Fitting a helical minibinder to a Plasmodium TLDc domain-containing protein

A surface that mixes acidic side chains with aromatic and sulfur-containing ones poses an awkward chemical problem. A binder must cover the nonpolar parts without stranding charged or polar groups that had been well served by water. That was the problem at this site, formed largely by the strands of a TLDc domain-containing protein from Plasmodium.

The target sequence was: MKNTVVRIKAELENVKRLFCDDEYLWIFNIRDSTSSLTRDNIQFRKTDILEIPNSRGTANFMIKWTEYPKYSTINFVNRKNKKKKKKKKGGFFFFFGGGIELIDFFPSNNFIVEDTKGKLYYDVNLSDQNWCDYNEEHEMCVGIYNLEYEVN

The starting binder, 72 residues long, was: NEDDKEFTEDHLEKFLAKAKKLFAGYSEELFEIFKQRFIQIIKNQKEKGKKITIKKARKIFEDLYNFIIENQ

The predicted pose of the binder on its target:
Amino acid sequence: MKNTVVRIKAELENVKRLFCDDEYLWIFNIRDSTSSLTRDNIQFRKTDILEIPNSRGTANFMIKWTEYPKYSTINFVNRKNKKKKKKKKGGFFFFFGGGIELIDFFPSNNFIVEDTKGKLYYDVNLSDQNWCDYNEEHEMCVGIYNLEYEVN
Amino acid sequence: NEDDKEFTEDHLEKFLAKAKKLFAGYSEELFEIFKQRFIQIIKNQKEKGKKITIKKARKIFEDLYNFIIENQ
């Protein structure tokens, strides 16, 4: 059983916050907690609900590593962070792995940006660690640069 | 007036040549960063169906240049 934190950090130009909604596509490389078996590029959303066989619980992602009928799971954890300031750096995202270690995180293409004037930008792609655009109404550039991310 | 005309590839070439001269006192690496960001903004605006005037392109250029320099 493992709690995992994905931390993101970036340089911001005229950005109030960078965040993920319920439709954000989470992409990870994972490893079985008890073996050396791995799986690359698994994908799930916070809104994915999978019923765990012979259990009352659900998961956002499930995998069976072997013929043995035990399932390994990942769940998004809605909150654990109480001292956060999200306006300059992005944020923290929490996951609970039942029999799974999250190894690598890959930014997908559906981040959301709110600029300093309140305009929202959807489908923000940070796979290349950089994104920028222009707010015509307020005549300003808006940007996320040098995205860093880690899984702990 | 000229400022209201559409920003073209010929204008982009001239703008990038100006940027290269401005960044010569800093580094080629900063020029490449500017170029990538400037082109990205233009691309994103065009994908939204927005007309880009020379005036808007100049504003984008100035804002982006100032941001990059101020963060050195």
């Amino acid at each position: 059983m493992k709690n995992t934190v994905v931390r993101i950090k970036a340089e911001l130009e005229n950005v109030k916050r960078l965040f993920c909604d319920d439709e954000y596509l989470w992409i990870f490389n994972i490893r079985d907690s008890t073996s050396s078996l791995t799986r690359d590029n698994i994908q799930f959303r916070k809104t994915d609900i999978l019923e765990i066989p012979n259990s009352r619980g659900t998961a956002n992602f499930m995998i069976k590593w072997t013929e043995y009928p035990k399932y390994s799971t990942i769940n998004f954890v809605n909150r654990k962070n109480k001292k956060k300031k999200k306006k300059k750096k992005g944020g923290f995202f929490f996951f609970f792995g039942g029999g799974i270690e999250l190894i690598d995180f890959f930014p997908s293409n559906n981040f959301i940006v709110e600029d300093t004037k309140g305009k929202l930008y959807y489908d923000v792609n940070l796979s290349d660690q950089n994104w920028c655009d222009y707010n015509e109404e307020h005549e300003m550039c808006v940007g996320i640069y040098n995205l860093e991310y880690e899984v702990n | 007036n000229e400022d209201d005309k559409e920003f073209t590839e010929d204008h982009l070439e001239k703008f990038l040549a100006k940027a290269k001269k401005l960044f010569a006192g800093y580094s080629e690496e900063l020029f490449e960063i500017f170029k990538q960001r400037f082109i990205q903004i233009i691309k994103n605006q065009k994908e939204k169906g927005k007309k880009i005037t020379i005036k808007k392109a100049r504003k984008i250029f100035e804002d982006l240049y100032n941001f990059i320099i101020e963060n050195q």

The structures were all modeled, so every binding effect described here is a prediction and none a measurement.

The binder's second helix lay against target Cys132, Asp133 and Tyr134, while its third ran from target Glu136 across to Glu13 and Tyr145. Each design made one substitution in the binder and was compared with the working design, the best up to that point.

The first design, Gln45Ser, ranked lower than the starting binder. In the second helix, Gln45 had hydrogen-bonded to target Asp133 and the backbone of Tyr134, while also resting against that tyrosine. Serine gave no reliable model of the complex, perhaps because its short side chain could not span the same distance.

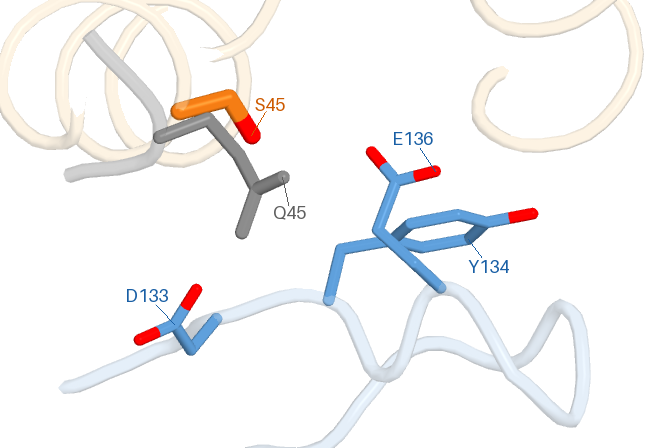
Gln45Ser is shown near target Asp133, Tyr134 and Glu136, with the old side chain in gray, the new one in orange and target residues in blue. Only one of the repeated predictions is pictured each time, with dashes for its possible hydrogen bonds; some don't hold up in repeat predictions, and the text doesn't count them.

Lys48Phe, a turn further along, left predicted binding about the same. The lysine had formed a salt bridge with target Asp133 but also sat near the positive charge of target Lys119. Phenylalanine only grazed Asp133. Giving up an attraction and a repulsion together may have come out even, and the lysine stayed.

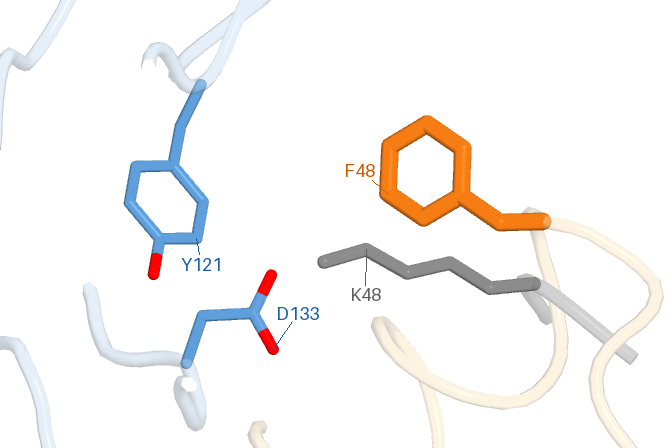
Lys48Phe is shown with target Tyr121 and Asp133.

Arg37Lys was predicted to be severely damaging. Earlier in the same helix, Arg37 had packed against target Cys132 and Tyr145, and with lysine the binder could not be placed with confidence. Since both residues are positive, charge alone was apparently insufficient. Arginine's longer reach and flat guanidinium group may have suited the surface beside the tyrosine.

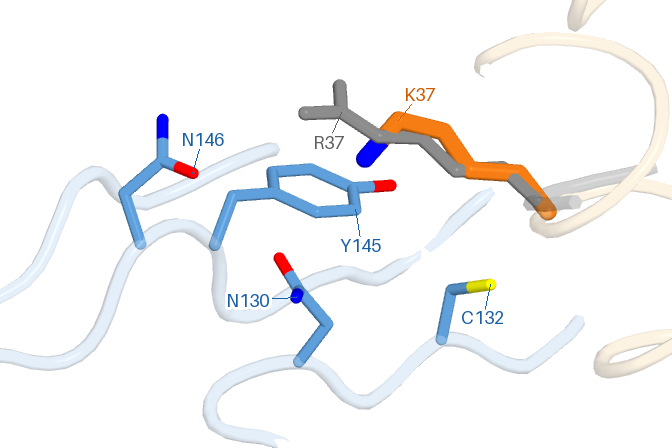
Arg37Lys is shown among target Asn130, Cys132, Tyr145 and Asn146.

In the third helix, Asp63Trp was predicted to be tolerated, without any gain. The aspartate had hardly reached the target, whereas tryptophan lay against target Glu13, Met140 and Cys141. Binder Lys59 gained a salt bridge to target Glu139, but binder Lys50 lost its own to Glu136. Covering more surface was not in itself enough, and the substitution was set aside.

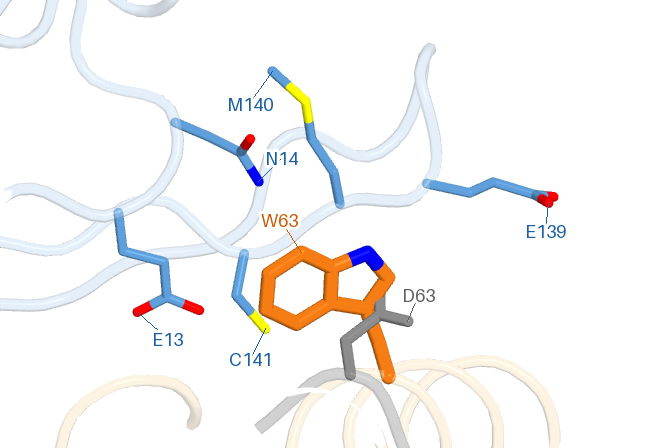
Asp63Trp is shown with target Glu13, Asn14, Glu139, Met140 and Cys141.

Next door, Leu64Phe underperformed in silico. Leucine had made only glancing contact with target Glu13, Cys141 and Tyr145, and the phenylalanine variant had no dependable bound arrangement. A rigid ring may have been too bulky here, either for the interface or for the binder's own packing.

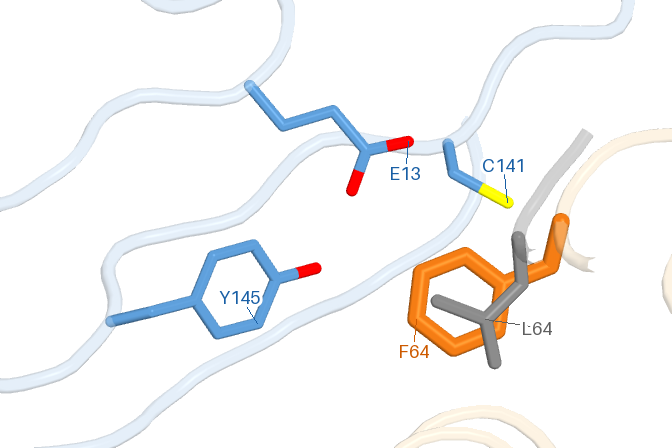
Leu64Phe is shown beside target Glu13, Cys141 and Tyr145.

Glu47Lys ranked higher and became the working design. Neither residue at this second-helix position touched the target consistently. Elsewhere, binder Asp63 gained a hydrogen bond to target Tyr134, while binder Ile41, Lys50 and Lys56 lost some packing. Those shifts offered no clear explanation, although a more positive binder might have been better matched to this acidic site.

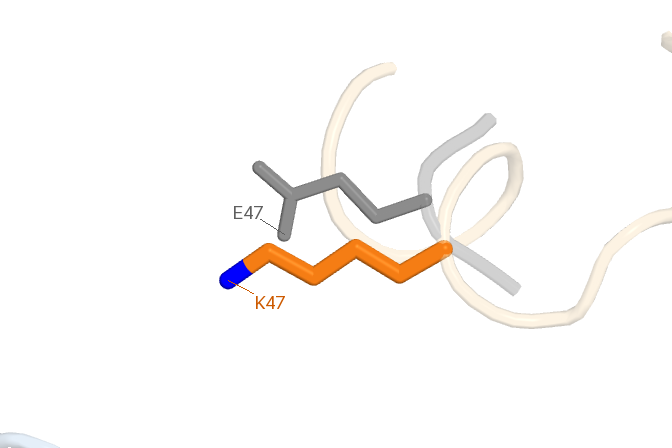
Glu47Lys is shown with no target residue close enough to be drawn.

On that new background, Lys59Met made little difference to the ranking and was not kept. Methionine packed against target Glu139 from the third helix, just as lysine had. Some packing returned elsewhere, and the bond from binder Asp63 to target Tyr134 disappeared. A long, flexible side chain seemed adequate here even without a charge.

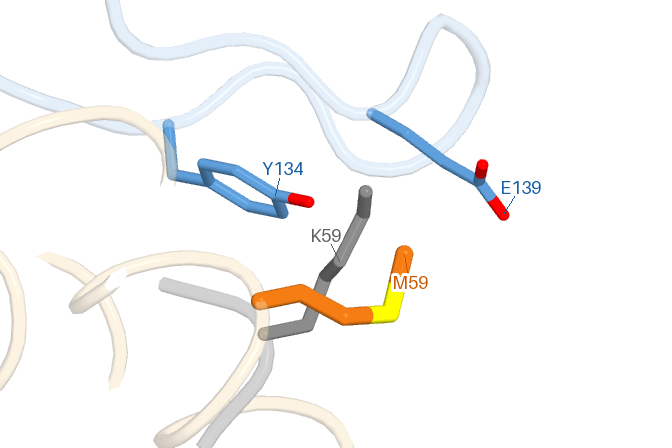
Lys59Met is shown with target Tyr134 and Glu139.

Gln40Lys was predicted to impair binding. In the working design's second helix, Gln40 had packed against target Trp131 and Cys132 and hydrogen-bonded to the Cys132 backbone. Lysine kept the packing on Cys132 but reached toward a salt bridge with target Asp128 and a hydrogen bond to the Asn130 backbone. Binder Arg37, Ile41 and Asn44 lost packing on Cys132 or Asp133, suggesting that the new polar contacts did not repay a looser hold on that strand.

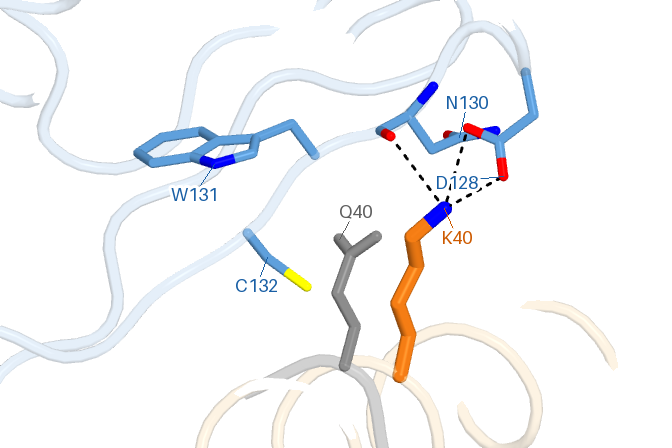
Gln40Lys is shown with target Asp128, Asn130, Trp131 and Cys132.

One turn along, Asn44Ile ranked far lower. Asparagine had hydrogen-bonded to the backbone of target Cys132 and packed against Asp133, but isoleucine merely brushed both. Binder Gln40 also lost its bond to the Cys132 backbone, and binder Gln45 its bond to Asp133. A hydrocarbon side chain cannot satisfy a backbone polar group, and the cost appeared to spread to its neighbors.

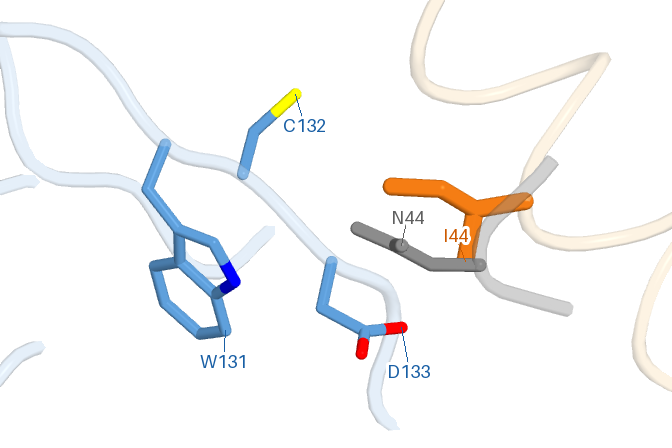
Asn44Ile is shown against target Trp131, Cys132 and Asp133.

Asn44Leu was also predicted to bind much worse, and yielded no trustworthy placement on the target. Leucine is closer to asparagine in shape than isoleucine is, yet it too lacks the amide. Together, these variants pointed to the hydrogen bond with target Cys132 as the likely requirement.

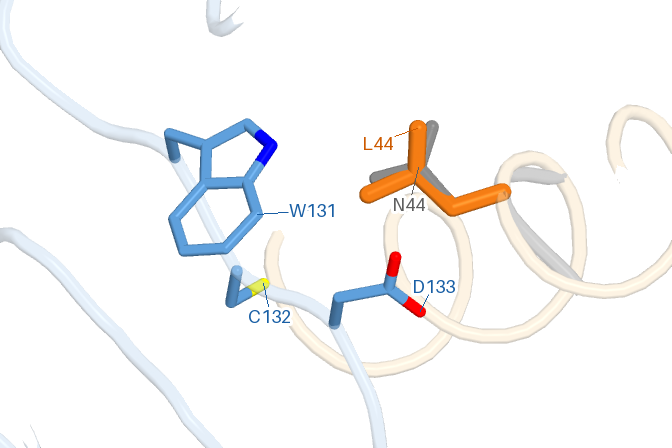
Asn44Leu, laid onto the working design's pose, is shown with target Trp131, Cys132 and Asp133.

Back in the third helix, Ile60Val ranked below the working design. Both side chains packed against target Tyr134, so the contacts did not account for the difference. Valine is smaller by one carbon and may have filled the space less snugly.

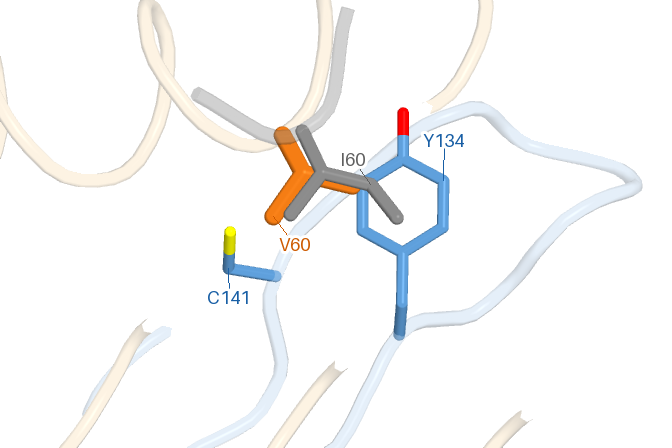
Ile60Val is shown with target Tyr134 and Cys141.

With Ile60Ser, the design underperformed badly in silico. Where isoleucine had offered a nonpolar surface to target Tyr134, serine offered a small hydroxyl-bearing group, and the models found no convincing complex. Both the lost volume and the added polarity could have contributed.

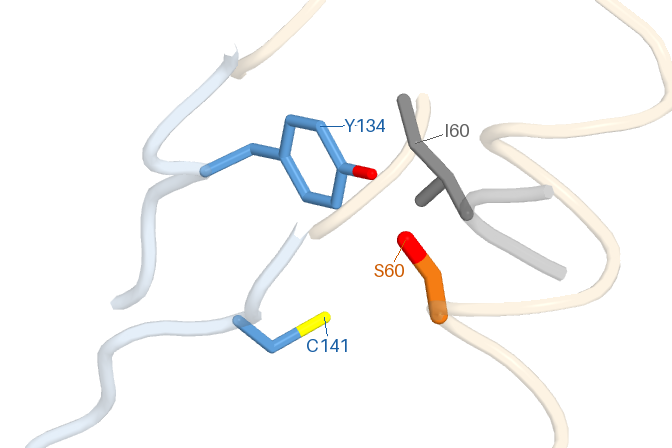
Ile60Ser is shown beside target Tyr134 and Cys141.

Lys59Ile was predicted to bind worse. Isoleucine retained the packing on target Glu139 and added contact with Tyr134, while binder Asp63 lost its hydrogen bond to that tyrosine. The tolerated methionine had also given up this bond and the positive charge, so neither loss explained the outcome alone. Isoleucine's branching close to the backbone may have fitted this helical position less well.

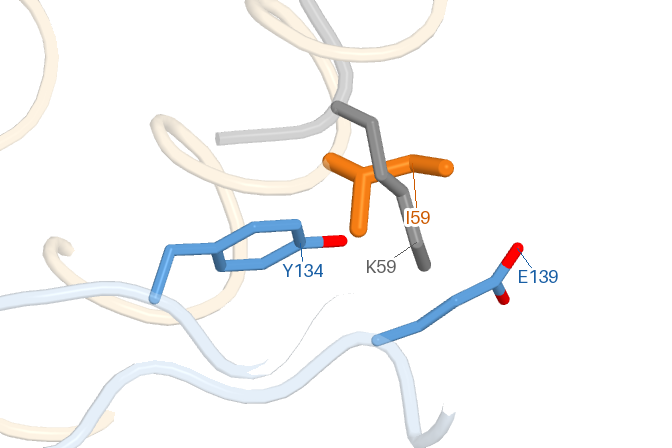
Lys59Ile is shown with target Tyr134 and Glu139.

Ile60Glu was predicted to impair binding severely. Isoleucine's packing against target Tyr134 gave way to an uncertain model of the complex. Glutamate is much larger than serine, so the poor showing of both suggested a need for nonpolar character as well as volume. A negative charge was probably also unwelcome among the target's acidic residues.

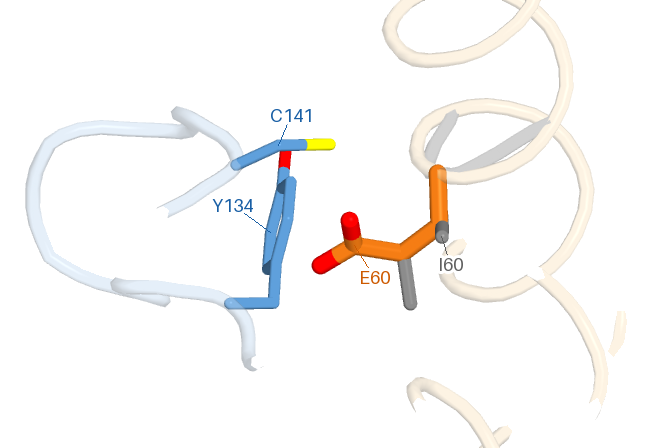
Ile60Glu, laid onto the working design's pose, is shown with target Tyr134 and Cys141.

Gln45Glu underperformed the working design in silico. Glutamate packed against target Tyr134 but lost glutamine's hydrogen bonds to Asp133 and the Tyr134 backbone, and it brought a negative charge close to target Asp133 and Glu136. The shape had barely changed, so repulsion and the missing hydrogen-bond donor were the likely causes. Taken with the serine result, this suggested that the position needed both reach and a donor.

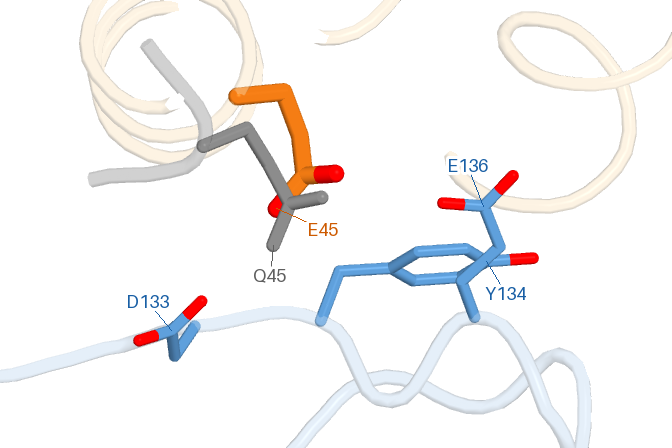
Gln45Glu is shown near target Asp133, Tyr134 and Glu136.

Asp63Gln was predicted to improve binding and joined Glu47Lys in the working design. Aspartate had hydrogen-bonded to target Tyr134. Glutamine instead bonded to the backbone of target Glu139 and Cys141 and packed against Cys141. Tryptophan had also removed the negative charge, on the earlier background and without benefit, so the gain plausibly came from an amide long enough to reach the backbone. It came even though binder Gln40 lost its bond to target Cys132, and binder Gln45 its bond to Asp133.

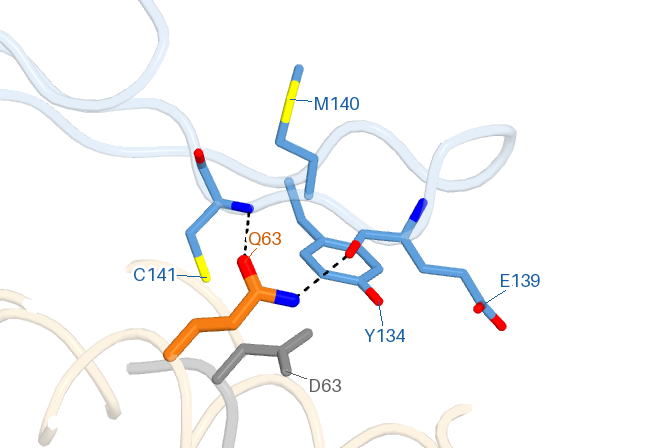
Asp63Gln is shown with target Tyr134, Glu139, Met140 and Cys141.

Ile60Val, tried again with Gln63 present, ranked about level with the working design. Isoleucine and valine now each packed against both target Tyr134 and Cys141. The new backbone bonds nearby may have made the missing carbon less important, a reminder that a substitution's effect can depend on its surroundings. Isoleucine was retained.

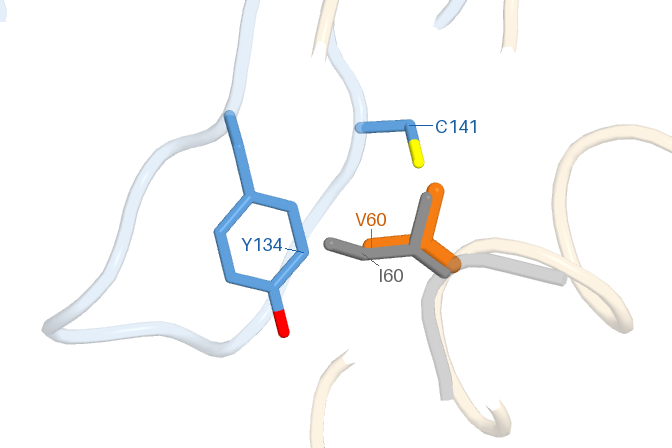
Ile60Val is shown in the Gln63 background with target Tyr134 and Cys141.

Ile41Thr outperformed the working design in silico and was carried forward. From the second helix, isoleucine had packed against target Cys132, Asp133 and Cys141, whereas threonine kept only the contact with Asp133. However, binder Gln40 regained its packing on target Trp131 and its bond to the Cys132 backbone, and binder Gln45 recovered its bond to Asp133. The smaller, more polar residue may have let its neighbors settle against the strand.

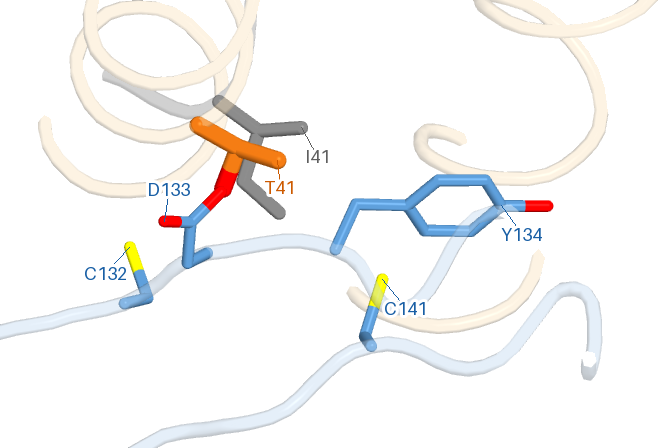
Ile41Thr is shown with target Cys132, Asp133, Tyr134 and Cys141.

The best design overall therefore combined Ile41Thr, Glu47Lys and Asp63Gln. It ranked far higher than the starting binder, and its interface was modeled with confidence.

Its sequence was: NEDDKEFTEDHLEKFLAKAKKLFAGYSEELFEIFKQRFIQTIKNQKKKGKKITIKKARKIFEQLYNFIIENQ

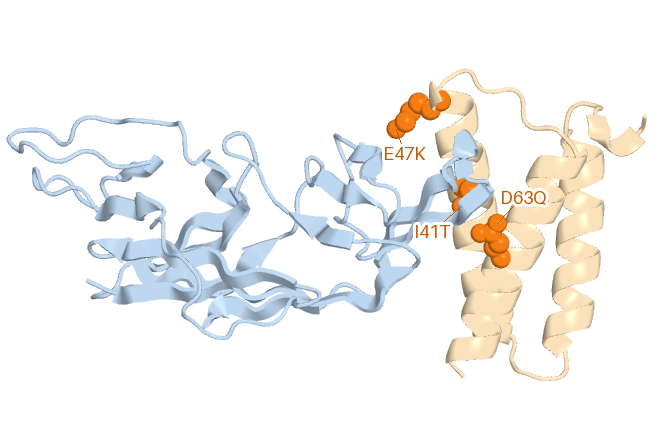
The final complex is shown with the target in pale blue, the binder in pale orange and the side chains that differ from the start as orange spheres.

What the predictions favored, above all, was a binder that met the target's backbone with side-chain amides. Binder Gln40 and Asn44 served the backbone of target Cys132, Gln45 that of Tyr134 along with Asp133, and Gln63 that of Glu139 and Cys141. Around these, the models preferred arginine at binder position 37 against target Cys132 and Tyr145, the smaller threonine at 41, and a branched nonpolar residue at 60 against Tyr134 and Cys141, with isoleucine the safer choice. Binder Leu64 and Phe67 completed the packing, and Lys50 and Lys56 paired with target Glu136, though of these only Leu64 was varied. Lysine was favored over glutamate at 47, away from direct contact, while 48 accepted phenylalanine and 59 accepted methionine.

The predictions argued against hydrocarbon side chains at binder position 44, serine or glutamate at 45 and 60, lysine at 37 or 40, isoleucine at 59 and phenylalanine at 64. On this surface, they favored well-placed amides and a snug nonpolar fit over added bulk.